User: A phenylalanine, the site's only aromatic residue, sits on a strand beside the C-terminal helix and tail of a Flavobacteriia thioesterase. How do changes to a nanobody play out there?

Target: MIEPLKLKVRFSDCDMMQHVNNAVYLNYFEEARIHYFRQILGIDWDWKREGILLRKNELEYLKPVFLHDPVEITVFLKHLGEKSFTLTYEVRVNQDLRTTGTSVLVCFDSSVMRSIPIPAKMREGLNRIPLLLEQ

Starting nanobody: DVQLVESGGGLVQPGGSLRLSCAASGDTFSIQRMGWYRQAPGKQRELVATITRKGRTYYADSVKGRFTISRDNAKNTVYLQMNSLRPEDTAVYYCNALALLPRGRPVEYWGQGTLVTVSS

Modelled complex:
């Protein structure tokens, strides 16, 4: 079973308003991606030859997240293409939705600087991630 | 809650066929995806095939072209037609359902498994 990311907000994550800085959510999304990919690919995956390149992020800040909040980040699969996929993130504190995000990622071989089809094992793992229903 | 009950496992010779069924009951409207996993002795559980509520399918490379997943929405049942079976297909096959609870929280449900043995 793929488990969501749980983290505690750190002092360095926050602005003077004691809110999580808007840019820090991108780091949280990266942590969530790594956490999910370890569960679907393991720790020995060749990220150089069968990696991913971030193409686009979108964020919507609904409610603030504060220092020491217990954060849970759930990752959903929104779209699965041939070389790319779209993930959505839901950031919750005590099951209350605080922020959403979306990342478009392209599978990429950095040794030759070319996009590649989603590798078979990665495609298998992505099909284990929960689907987002828009309607 | 969702409950999943598998059936259709058994002993079959190489090259043979079996059809697995998975009947879902309970809060089936929350189900977004159903599928089959399998676990051979001493191996990790692996994804075999999935079908979404809209009918999109996925197959693992090891079974593509030999297995077909389908569903009957009226019966809330998902089928796995397994053709050209090989000894390496021997495993316990588990039905899986991915559901979204209120507030969008994902939950997975599992059946108890059905044994498929392919041997000469």
């Amino acid at each position: 079973m793929i488990e969501p990311l749980k983290l505690k907000v750190r002092f360095s994550d926050c602005d003077m308003m004691q809110h999580v800085n808007n840019a820090v959510y991108l780091n949280y999304f990266e942590e969530a991606r790594i956490h999910y990919f370890r569960q679907i690919l393991g720790i020995d995956w060749d990220w150089k030859r069968e990696g991913i390149l971030l193409r686009k992020n979108e964020l919507e800040y609904l409610k603030p997240v504060f220092l020491h909040d217990p954060v849970e980040i759930t990752v959903f699969l929104k779209h699965l293409g041939e070389k790319s996929f779209t993930l959505t993130y839901e950031v919750r504190v005590n099951q209350d939705l605080r922020t959403t995000g979306t990342s478009v990622l392209v599978c990429f071989d950095s040794s030759v600087m070319r996009s590649i089809p989603i590798p078979a094992k990665m495609r298998e793992g992505l099909n284990r991630i929960p689907l987002l229903l828009e309607q | 809650d969702v409950q999943l009950v598998e059936s259709g496992g058994g002993l079959v010779q190489p090259g043979g066929s079996l059809r697995l069924s998975c009947a879902a009951s309970g809060d089936t409207f929350s189900i977004q995806r159903m599928g089959w996993y399998r676990q051979a002795p001493g191996k990790q559980r692996e994804l075999v095939a999935t079908i979404t509520r809209k009918g999109r399918t996925y197959y693992a490379d090891s079974v593509k072209g030999r297995f077909t997943i389908s569903r009957d929405n009226a019966k809330n049942t998902v089928y796995l037609q397994m053709n050209s079976l090989r000894p390496e297909d021997t495993a316990v096959y588990y039905c899986n359902a991915l559901a979204l609870l209120p507030r969008g929280r994902p939950v997975e449900y599992w059946g108890q498994g059905t044994l498929v043995t392919v041997s000469s």

Reply: The structures are models, so every effect on binding is a prediction, not a measurement. Numbering runs sequentially along each chain, without an antibody scheme. Each step is compared with the template, the best design so far.

User: What does Arg33→Gly + Tyr58→Phe do?

Reply: The pair is strongly disfavored by the calculation, with no reliable placement on the target. In CDR1, Arg33 hydrogen-bonds to the backbone of target Asn127, Arg128 and Ile129. In CDR2, Tyr58 lies against the target's helix at Arg123, Glu124 and Asn127. Losing either the arginine side chain or the tyrosine hydroxyl could be responsible.

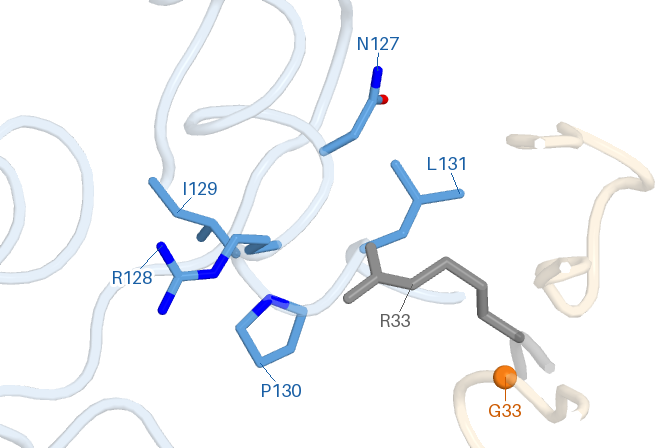
Arg33→Gly near target Asn127 to Leu131, with the old side chain gray, the new residue orange and the target blue. Dashes in these pictures mark polar contacts in a single prediction; the text follows the consensus of the predictions, so the two can differ.

User: And Thr52→His + Tyr58→Phe?

Reply: Predicted binding is much worse, again without a dependable pose. Thr52 in CDR2 rests on target Leu131, where a histidine ring may be too bulky. Phe58 is shared with the previous step, but is never tested alone.

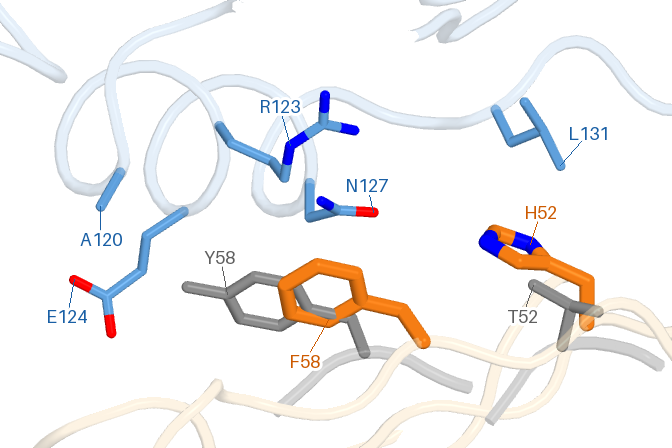
Thr52→His + Tyr58→Phe with target Arg123, Glu124, Asn127 and Leu131.

User: What about Thr50→Lys + Leu98→Pro?

Reply: This is predicted to destabilize the complex greatly, leaving its arrangement uncertain. Thr50 in CDR2 only grazes target Asn127, while Leu98 in CDR3 meets target Pro130. Lysine might crowd the helix, or proline might distort CDR3. The starting design remains the template.

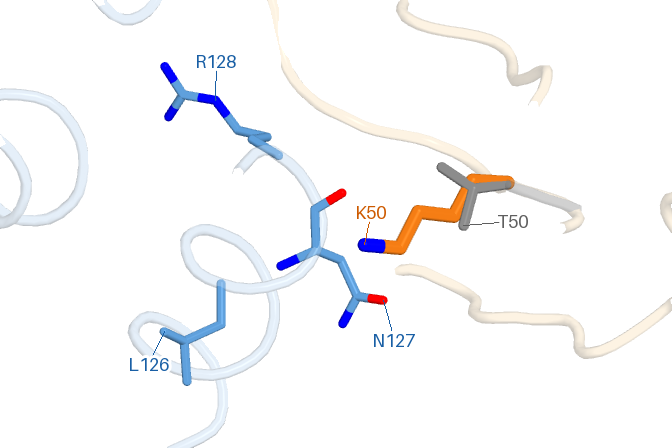
Thr50→Lys overlaid on the earlier pose, with target Leu126, Asn127 and Arg128.

User: How does Gln32→Asn + Arg103→Gln fare?

Reply: The modelled interaction gets much stronger, and this becomes the template. In CDR1, residue 32 trades target Leu133 for Pro130 and a hydrogen bond to the Leu131 backbone. In CDR3, residue 103 keeps its backbone hydrogen bond with target Arg92 and adds contact with Gln95. Removing a positive charge near Arg92 may help, though the replacements cannot be credited separately. Binder Leu100 also reaches the site's phenylalanine, Phe76, while Arg33 loses some hydrogen bonding.

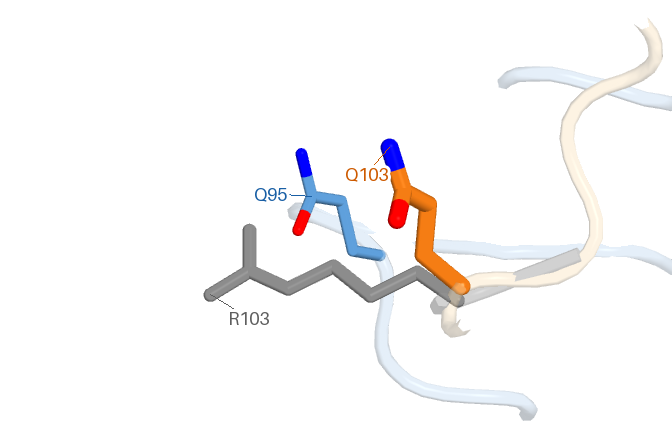
Arg103→Gln beside target Gln95, with the old binder overlaid on the new pose.

User: What follows from Gly104→Asp?

Reply: It is computed to be highly unfavorable, so the template stays. Gly104 in CDR3 skims target Thr74, Phe76 and Arg92. The loop may lack room for a side chain in this setting, but no trustworthy pose emerges to show it.

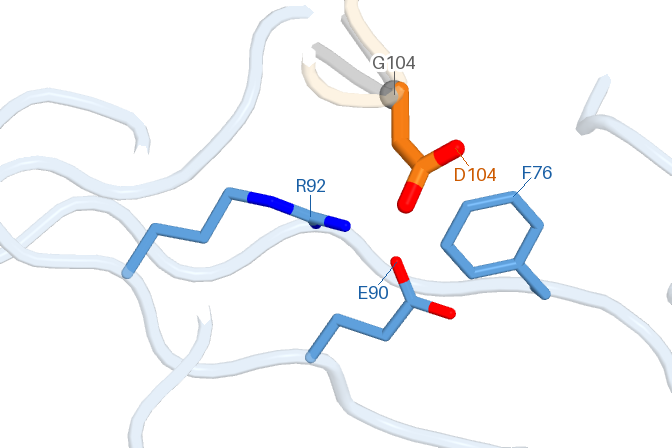
Gly104→Asp overlaid on the earlier pose, with target Phe76, Glu90 and Arg92.

User: And Arg33→Ser + Tyr58→Arg?

Reply: The pair is predicted to bind far worse, has no well-defined placement and is dropped. Serine probably cannot match Arg33's reach to target Asn127 and the Ile129 backbone. Arginine at 58 also swaps an aromatic ring for a positive charge near target Arg123.

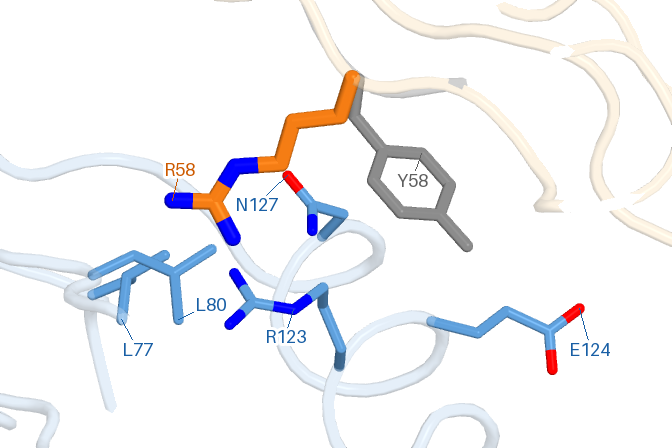
Arg33→Ser + Tyr58→Arg is represented by its position 58 replacement, overlaid on the earlier pose near target Arg123, Glu124 and Asn127.

User: What happens with Leu98→Gln?

Reply: The calculation favors it, making it the template. Leucine touches target Ile129 and Pro130; glutamine keeps Pro130 and hydrogen-bonds to the Leu131 backbone. Binder Arg33 also regains its bonds to the Asn127 and Arg128 backbone. The tail's exposed main chain seems to suit an amide, which offers bonding that leucine's side chain cannot.

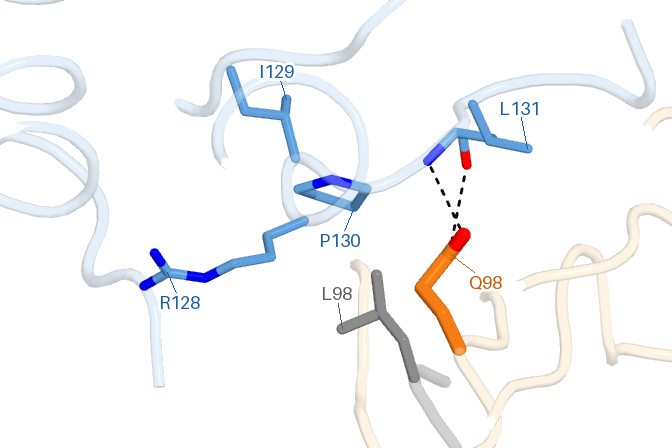
Leu98→Gln with target Arg128, Ile129, Pro130 and Leu131.

User: How about Arg105→Lys?

Reply: Predicted binding is essentially unchanged, as is the template. Neither side chain makes lasting contact with the target from this CDR3 position.

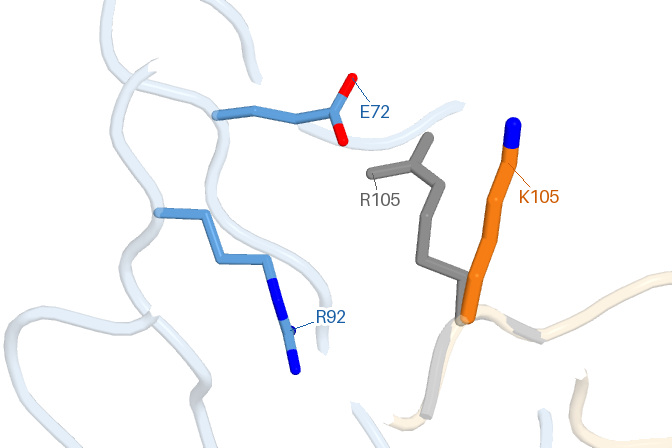
Arg105→Lys with target Glu72 and Arg92.

User: And Asn32→Asp?

Reply: The modelled interaction gets far weaker, with no credible pose, so Asn32 stays. It touches target Leu131 and hydrogen-bonds to its backbone. Aspartate has nearly the same shape, but its negative charge and lack of a side-chain donor probably suit this leucine-rich tail poorly.

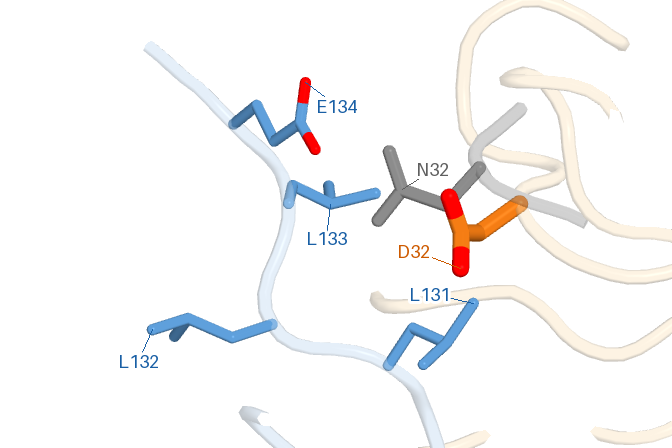
Asn32→Asp with target Leu131, Leu132, Leu133 and Glu134.

User: What does Arg105→Glu do?

Reply: It is computed to be about neutral and is not kept. Where arginine has no stable partner, glutamate comes near the similarly charged target Glu72. Elsewhere, binder Thr52 regains target Leu131 and binder Lys54 loses a backbone hydrogen bond with Glu134. Position 105 appears tolerant of either charge.

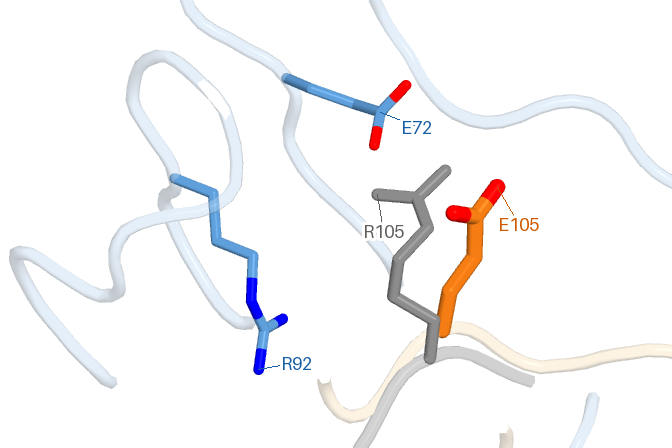
Arg105→Glu with target Glu72 and Arg92.

User: What about Arg53→Asn?

Reply: The calculation sees little difference, and the template stands. Both side chains merely brush target Glu134 from CDR2, so arginine's charge apparently contributes little.

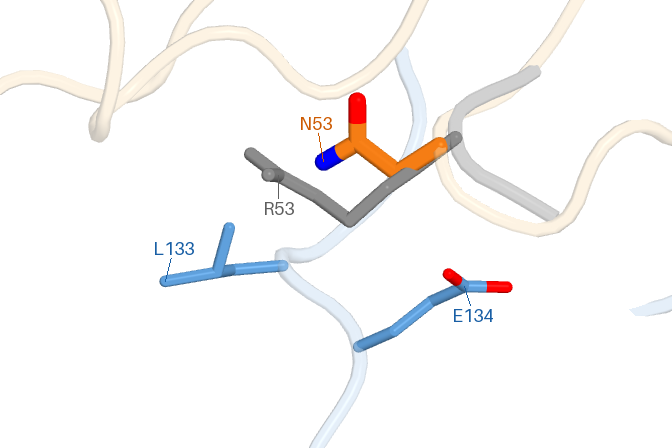
Arg53→Asn with target Leu133 and Glu134.

User: How does Tyr58→Leu + Leu100→His fare?

Reply: The pair is predicted to destabilize the complex substantially and is set aside. Leu58 retains target Arg123 and Asn127 but loses Glu124. His100 keeps target Phe76, gives up Leu132 and hydrogen-bonds to the Leu131 backbone. Binder Thr50 gains a hydrogen bond to Asn127, while Arg33 and Lys54 lose bonds. Reduced packing at either replaced position may outweigh the gains.

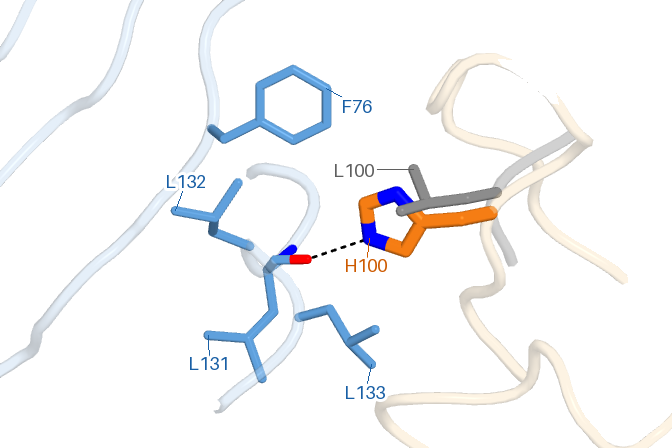
Leu100→His with target Phe76, Leu131, Leu132 and Leu133.

User: And Asn32→Gln + Gly104→Asp?

Reply: Together they are predicted to bind better and become the template. Residue 32 leaves target Leu131 and returns to Leu133. Asp104, unlike the scarcely engaged glycine, forms a salt bridge with target Arg92 and contacts Leu132 and Glu90, despite sharing the latter's charge. Asp104 alone was strongly disfavored earlier, so its effect appears to depend on context, perhaps Gln32, Gln98 or both.

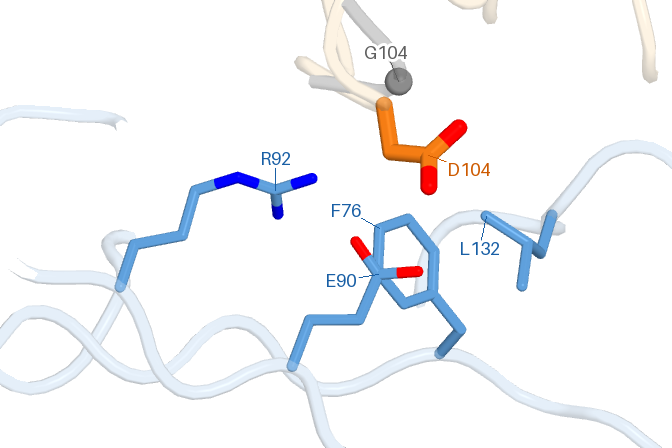
Gly104→Asp with target Phe76, Glu90, Arg92 and Leu132.

User: What comes of Glu108→Met?

Reply: It is heavily disfavored by the calculation and is discarded, its pose unresolved. Glu108 in CDR3 lies against target Met1 and hydrogen-bonds to its backbone. Methionine offers no comparable acceptor, which may explain the loss.

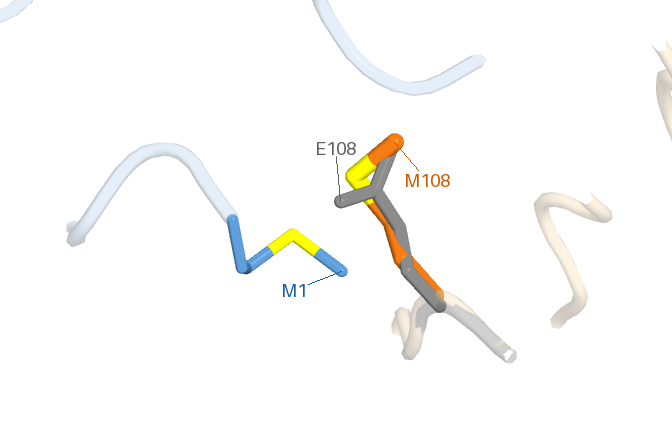
Glu108→Met overlaid on the earlier pose, with target Met1.

User: And Asp104→Ile?

Reply: The modelled interaction gets weaker, so Asp104 stays. Isoleucine keeps target Glu90 and Leu132 and adds Phe76, but forfeits the Arg92 salt bridge. That ion pair seems worth more than extra nonpolar contact and relief from Glu90's repulsion.

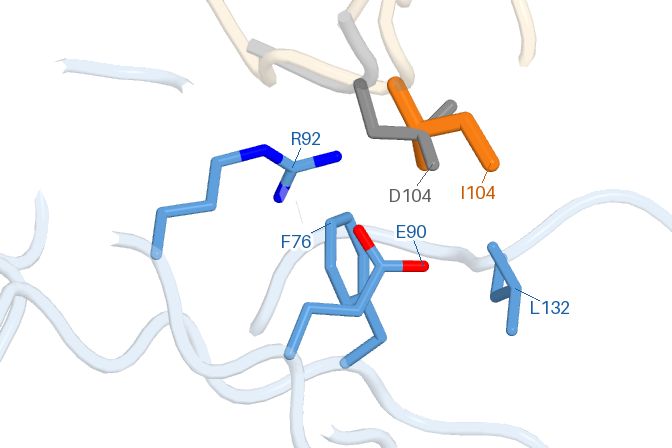
Asp104→Ile with target Phe76, Glu90, Arg92 and Leu132.

User: Which design comes out best?

Reply: The one carrying Leu98→Gln + Arg103→Gln + Gly104→Asp, with Gln32 restored. It is predicted to bind far better than the start, through a confidently modelled interface.

Final nanobody: DVQLVESGGGLVQPGGSLRLSCAASGDTFSIQRMGWYRQAPGKQRELVATITRKGRTYYADSVKGRFTISRDNAKNTVYLQMNSLRPEDTAVYYCNAQALLPQDRPVEYWGQGTLVTVSS

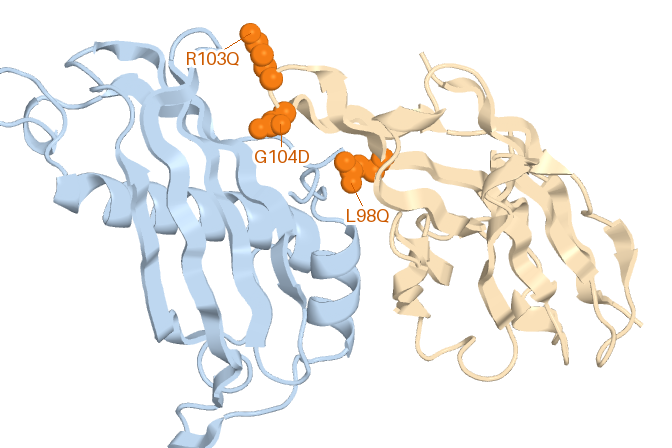
The final complex, target pale blue and binder pale orange, with side chains that differ from the start as orange spheres.

User: So what does this target want?

Reply: The predictions favor polar partners for the backbone from target Asn127 to Leu131, supplied by binder Arg33 and Gln98, and a neutral amide at binder position 32. They favor Glu108 at target Met1, and Asp104 facing target Arg92 when Gln32, Gln98 and Gln103 are present. The best model also sets Tyr58 on the helix and Leu100 against target Phe76 and the tail's leucines, although Arg33, Tyr58 and Leu100 are only ever replaced in pairs of edits.

Binder positions 53 and 105 tolerate the changes tried. The calculations argue against Asp32, Met108, Ile104 and every tested combination that removes Arg33 or Tyr58 or introduces Lys50 with Pro98.